Engineer: A loop glutamate on our target, a bacterial cyclic nucleotide-binding domain-containing protein, faces CDR2 of a nanobody binder.

The target sequence is: MPTDIGTLESLDIFEGLAYKELEQIAPLMNSARVTEGEVLTRRDDPAHTFFVILSGNFMLYFKENRAFTLHKKGDIMGWSTVVPPFKYRGTSVALTDGEILTMSAQEFLRLIQENSGLSDKIMRKINTVAEERMPFVKGE

The starting nanobody is: QVQLQESGGGLVQAGGSLRLSCAASGSVFGIDYMGWYRQAPGKQREFVAISTKRIIFIAGSVKGRFTISRDNAKNTVYLQMNSLEPEDTAVYYCNVEINGVEYWGQGTQVTVSA

Here is the predicted structure of the unmutated complex.
């Protein structure tokens, strides 16, 4: 189901976006339920789906058993959908039942490519998340 | 407020066994999961095992040697560590999440001698 704008306004990844920019994003996002144990991403798979957490707990798992959990509404998985080489850097698993928002990588890339102002805002957030998680990806 | 009490660490010979425990007390309604991470000196903290309400996740490097279990009446998680190797030497941290808030123990040292 498409997501309403009120839900998007509460999410950190969309901080600073104008209402009209959120109106462009809302039709591209779909809500879905996840069940405990469900695998959402696998390390090294092509990154076809971007995820935002609405509820539930998730573990991101990397090489050499480096791992951390995500549990805050608005936390994201699959930032690699818009960052070369467009492959997931980790495996994501639901630790509880939960609810997520999804956007296809194709739609996400098109949105970013066609909207420079929106792109600048979102890519800053994406890059911040990537930088925060890189120590787990690289093992440093 | 939540308090975590870890125990069971120590020095053991290679091939030996240890059992770690972590008891959660205080405002412990609604535990989502309990588990264990470890950190060797100079290395990043790594995942060992997590027990959710319904399933268990165990790191590949210790699968078959370590098992995790919970006593829900006591809000306690256990890590049974068998066939210990020197590479298992680390500080082991209890990790618990309650109502979206993550808690960590102070850590217990496990040292495995050759």

Analyst: That is target Glu36, numbering sequentially along each chain, with no antibody scheme. The target site also has a hydrophobic patch of Met59, Val93 and Leu95, and the polar residues Asn57, Thr69 and His71. Every structure and outcome here is computed rather than measured.

Engineer: How does F57M affect recognition of the target?

Analyst: Predicted recognition improves. In CDR2, Phe57 rests against target Val93 and Leu95. Methionine keeps Val93 and trades Leu95 for target Met59, which binder Ile50 now also reaches. A flexible hydrophobic chain may suit this patch. This candidate becomes the template for further mutations.

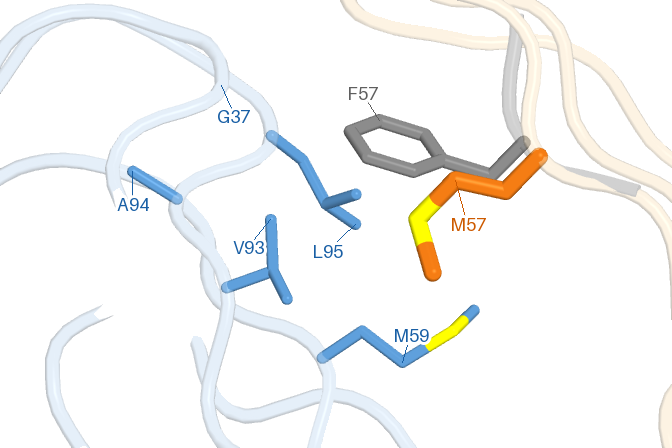
F57M beside target Met59, Val93 and Leu95, with the old side chain gray, the new one orange and target residues blue. Dashes in these pictures mark polar contacts in a single prediction; the description keeps to bonds found in a majority of the models.

Engineer: Is Y33E positive, negative or null for affinity?

Analyst: Strongly negative, the prediction says. Tyr33 in CDR1 lies against target Asn57, Thr69 and Leu95, hydrogen-bonding to Thr69. With glutamate, no reliable binding arrangement emerges, perhaps because a charge sits poorly beside leucine.

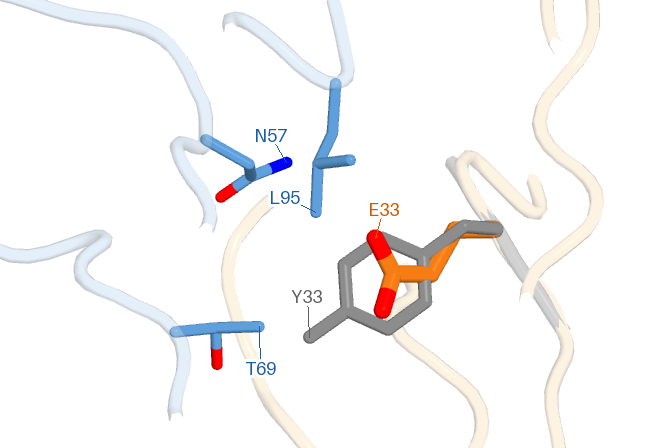
Y33E overlaid on the template's pose, with target Asn57, Thr69 and Leu95.

Engineer: Is Y33F an improvement or a regression?

Analyst: A predicted regression. The ring still meets target Asn57 and Leu95 but loses Thr69. Although binder Glu97 gains a hydrogen bond to target Asn57, the tyrosine hydroxyl appears worth keeping.

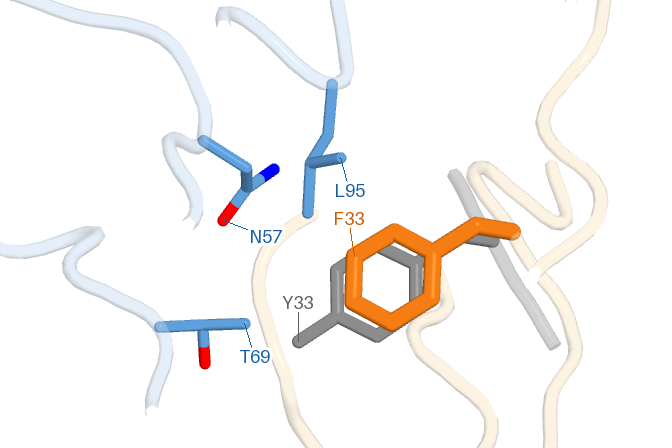
Y33F with target Asn57, Thr69 and Leu95.

Engineer: Does D32Y tighten or loosen binding?

Analyst: It loosens modelled binding. Tyrosine preserves this CDR1 position's contact with target Thr96 but loses aspartate's hydrogen bond to target Asn57. Binder Tyr33 also loses its bond to target Thr69, suggesting that the bulk disturbs its neighbour.

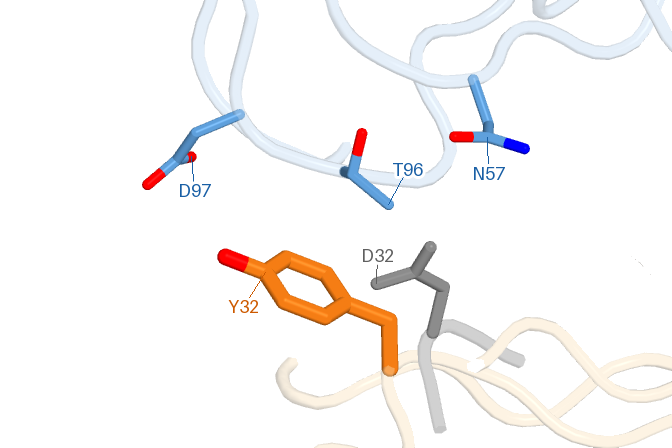
D32Y with target Asn57, Thr96 and Asp97.

Engineer: Should R54V be avoided?

Analyst: Yes, predicted binding drops sharply. Arg54 in CDR2 forms salt bridges with target Glu36 and Asp97. Short, uncharged valine can make neither, and the candidate cannot be placed with confidence.

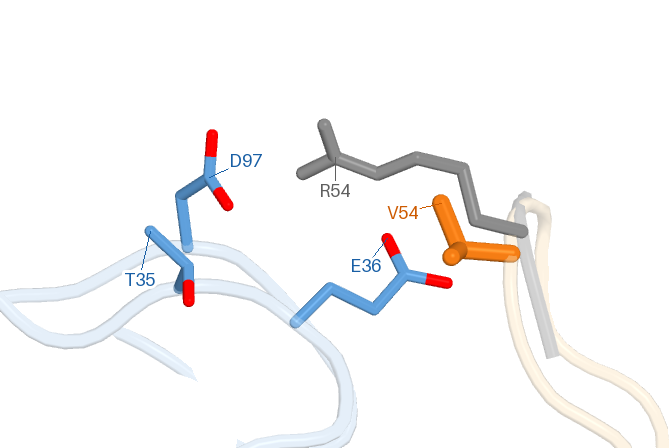
R54V with target Thr35, Glu36 and Asp97.

Engineer: What does E97G do to recognition?

Analyst: Computed recognition improves greatly. Glu97 in CDR3 touches target His71, whereas glycine makes no lasting contact. Binder Tyr33 switches its hydrogen bond from target Thr69 to Asn57, which binder Asp32 releases, and gains target Thr96. Binder Tyr37 reaches target Met59. Removing the glutamate may let these residues settle better. This becomes the template.

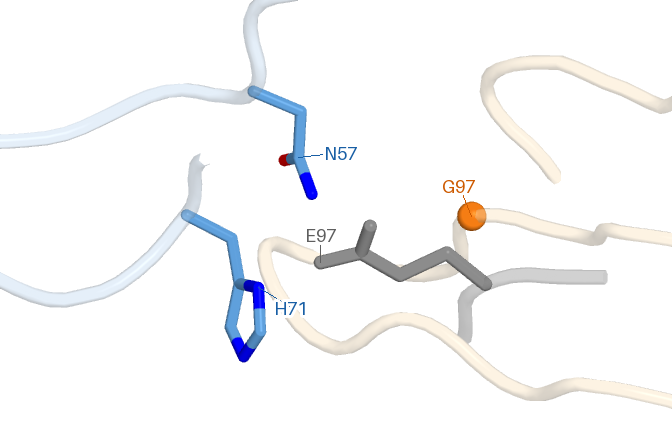
E97G with target Asn57 and His71.

Engineer: How would you rate K53R for affinity?

Analyst: Null, as predicted. This CDR2 position hydrogen-bonds to target Glu36 through its backbone, which either long, positive residue can do. The template keeps lysine.

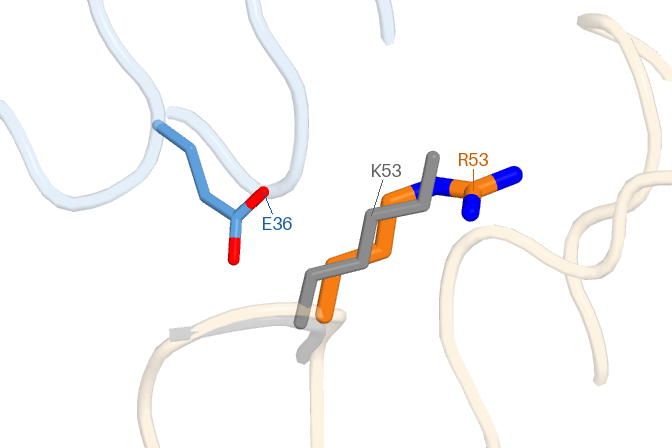
K53R with target Glu36.

Engineer: Is M57F a step forward or back from the template?

Analyst: Forward, in predicted binding. Restored phenylalanine exchanges target Met59 for Leu95 and keeps Val93, while binder Ile55 gains target Gly37. The earlier preference reverses, which suggests that the better side chain here depends on whether E97G is present. Phenylalanine is carried forward.

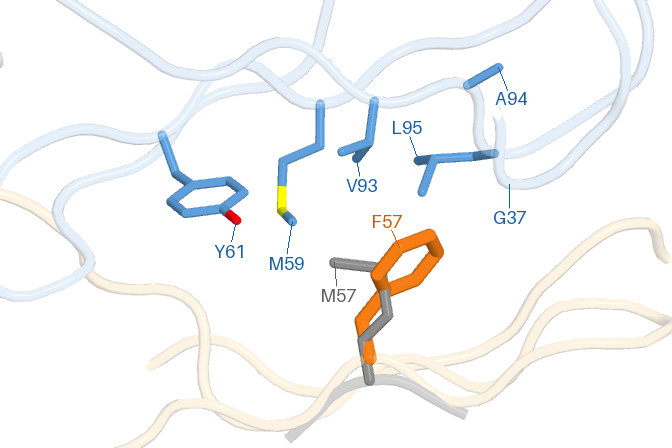
M57F with target Gly37, Met59, Val93 and Leu95.

Engineer: With G100D, is binding tighter or looser?

Analyst: Looser, as modelled. Gly100 in CDR3 only grazes target Asn57 and His71. Aspartate leans on His71 and new hydrogen bonds form nearby, but binder Tyr33 and Tyr37 lose the contacts gained with E97G, which may matter more.

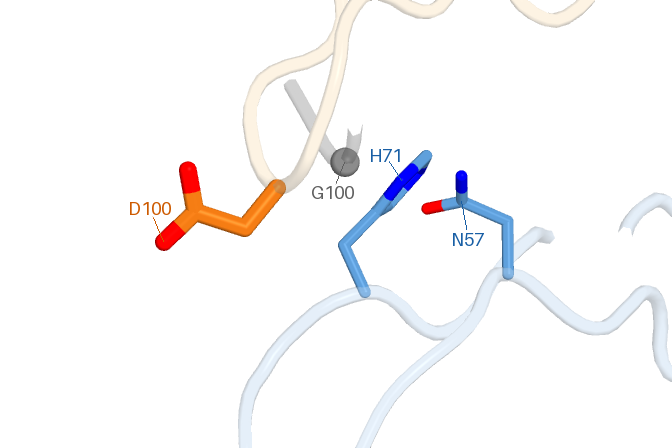
G100D with target Asn57 and His71.

Engineer: Is E102I one to avoid?

Analyst: Yes, expected binding falls steeply. Isoleucine retains this CDR3 position's contact with target His71 but cannot replace glutamate's hydrogen bond to target Thr69. Binder Arg54 also loses its salt bridge to target Asp97, so the damage may spread beyond CDR3.

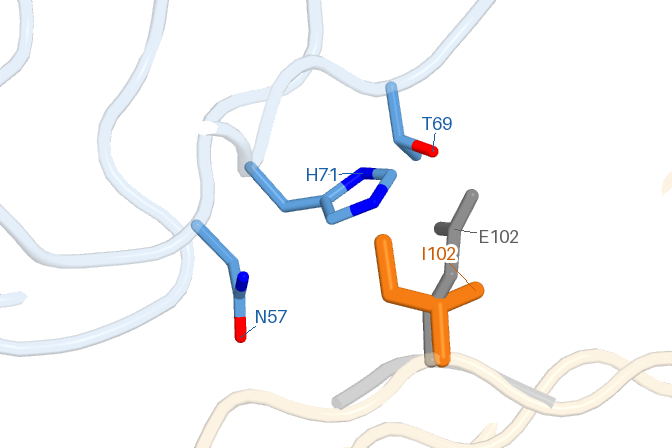
E102I with target Asn57, Thr69 and His71.

Engineer: Can you explain the effect of K53H on recognition?

Analyst: Predicted recognition suffers badly. The backbone bond to target Glu36 survives, but the nanobody shifts, losing contacts from its Tyr33 to target Asn57 and Thr96, and from its Tyr37 to target Met59. The contacts don't explain why histidine moves it.

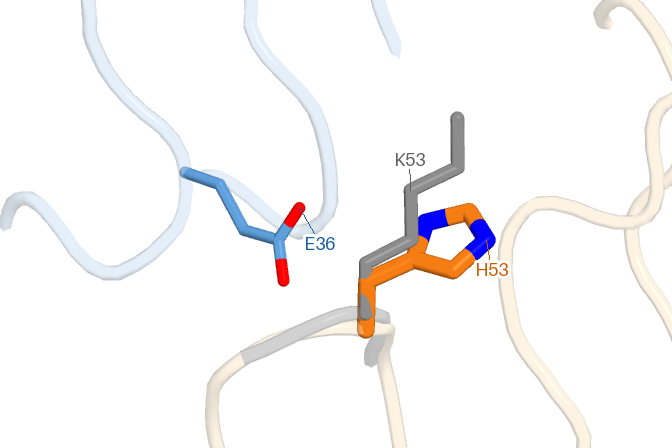
K53H with target Glu36.

Engineer: Rate R54P for affinity: positive, negative or null?

Analyst: Heavily negative, by prediction. Binder Arg54 holds target Asp97 by charge and target Glu36 through its backbone. Proline lacks both the charge and a backbone amide hydrogen, which may be why no dependable pose emerges.

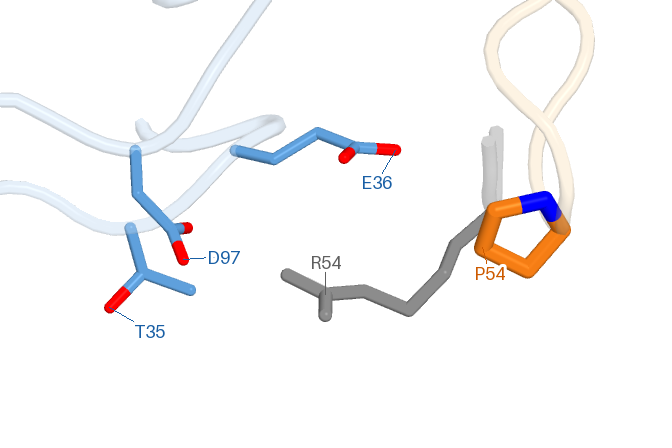
R54P overlaid on the template's pose, with target Thr35, Glu36 and Asp97.

Engineer: Does T52F improve on the template or fall behind it?

Analyst: It falls far behind in computed binding. Thr52 in CDR2 fits against target Glu36 and Leu95, hydrogen-bonding to the glutamate. Phenylalanine has no hydroxyl and is probably too large, and the candidate's placement becomes uncertain.

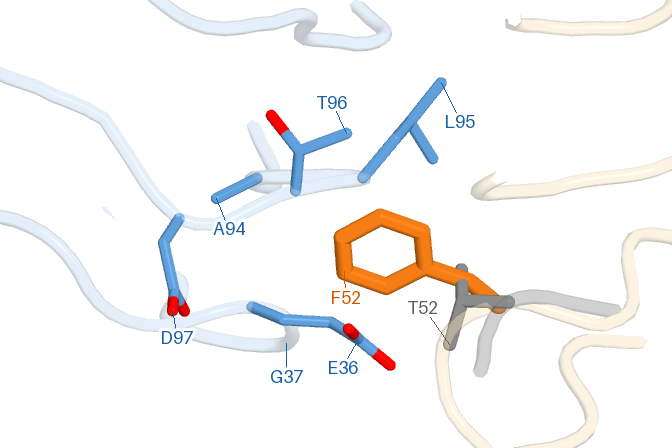
T52F overlaid on the template's pose, with target Glu36, Gly37 and Leu95.

Engineer: Does F57W strengthen or weaken the hold?

Analyst: The predicted hold weakens. Tryptophan keeps target Val93 but touches Gly37 in place of Leu95. Its larger ring seems to fit the hydrophobic patch less well.

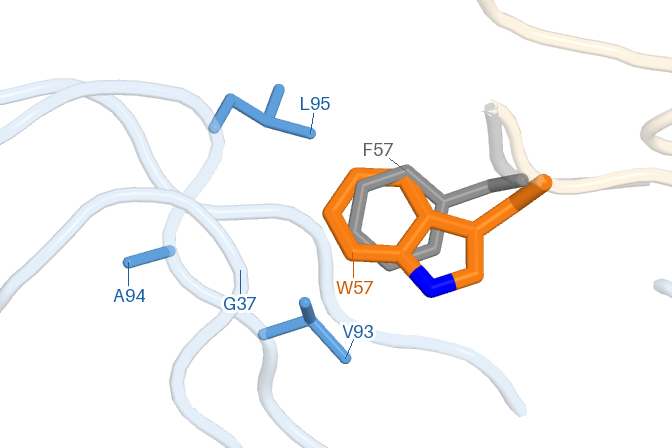
F57W with target Gly37, Val93 and Leu95.

Engineer: Should we avoid Y33K?

Analyst: Yes, modelled binding is far weaker. Lysine still reaches target Leu95 but gives up tyrosine's contacts with target Asn57 and Thr96, including the hydrogen bond. A flexible chain apparently cannot cover the same surface as the ring.

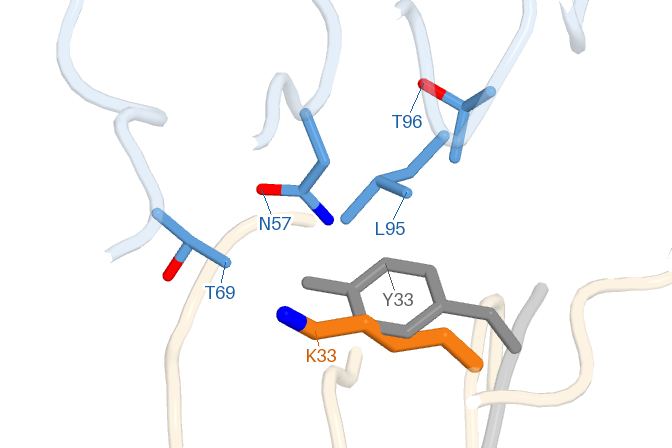
Y33K with target Asn57, Leu95 and Thr96.

Engineer: How does recognition respond to G100F?

Analyst: It suffers severely in the prediction. The added ring finds target Gly56, but binder Tyr33 loses its bond to target Asn57 and its contact with Thr96, and binder Tyr37 leaves target Met59. Aspartate brings the same losses, suggesting little room for a side chain.

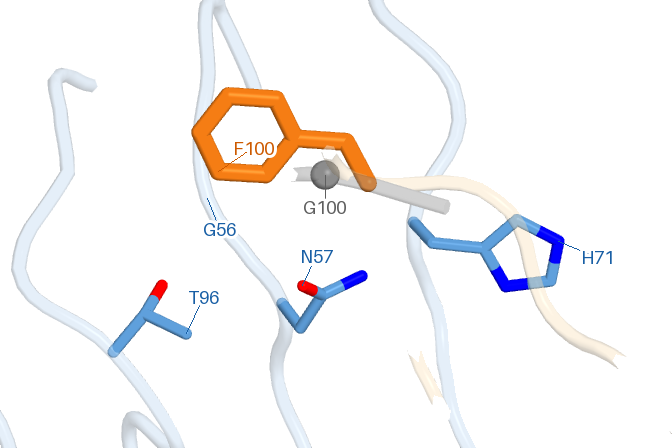
G100F with target Gly56, Asn57, His71 and Thr96.

Engineer: What is your affinity rating for R54H?

Analyst: Strongly negative, as computed. Histidine keeps the backbone bond to target Glu36 and adds another hydrogen bond there, but the salt bridge to target Asp97 disappears, as do some contacts of binder Tyr33 and Tyr37. It probably lacks the necessary reach and charge.

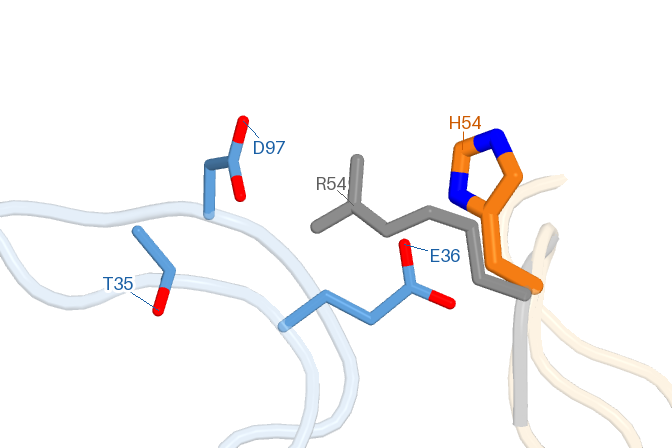
R54H with target Thr35, Glu36 and Asp97.

Engineer: For binding, is Y33T an improvement or a regression?

Analyst: An expected regression. Threonine keeps target Leu95 but seems too short for Asn57 and Thr96. Binder Ile55 gains a backbone bond to target Glu36, possibly cushioning the loss.

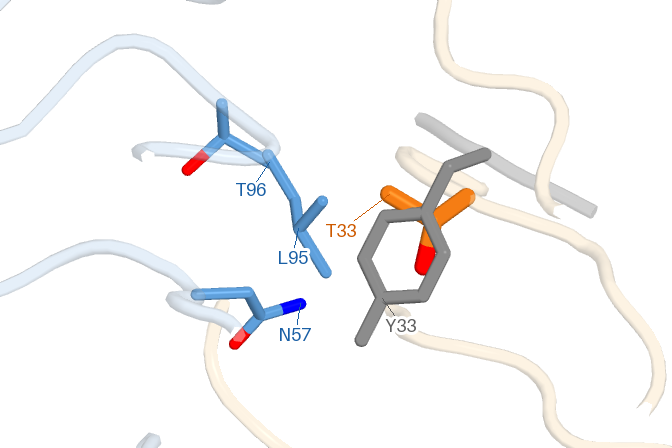
Y33T with target Asn57, Leu95 and Thr96.

Engineer: Which design comes out best overall?

Analyst: The starting nanobody with E97G alone, since its position 57 returns to phenylalanine. Its predicted binding is far better than at the start, and its interface is modelled with confidence.

Its sequence is: QVQLQESGGGLVQAGGSLRLSCAASGSVFGIDYMGWYRQAPGKQREFVAISTKRIIFIAGSVKGRFTISRDNAKNTVYLQMNSLEPEDTAVYYCNVGINGVEYWGQGTQVTVSA

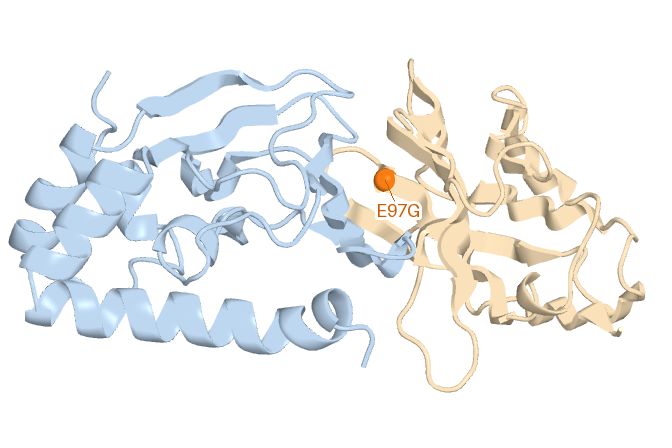
The final complex, with the target pale blue, the binder pale orange and the E97G position marked by orange spheres.

Engineer: What does this target want from a binder?

Analyst: The predictions favor a CDR2 with Arg54 against the target's acidic Glu36 and Asp97, a small, hydrogen-bonding Thr52, and lysine or arginine at 53. They favor binder Tyr33, with both ring and hydroxyl, across target Asn57, Leu95 and Thr96, and binder Glu102 bonded to target Thr69. Glycine is preferred at binder 97 and 100, and in that setting binder Phe57 best suits target Val93 and Leu95. Framework residues Gln44 to Phe47 also lie along the target's Asn65 to Ala67 strand, though no mutation tests them.

The predictions argue against bulk at binder 32, 52 or 100, histidine at 53, tryptophan at 57, isoleucine at 102, and every tested replacement of Tyr33 or Arg54.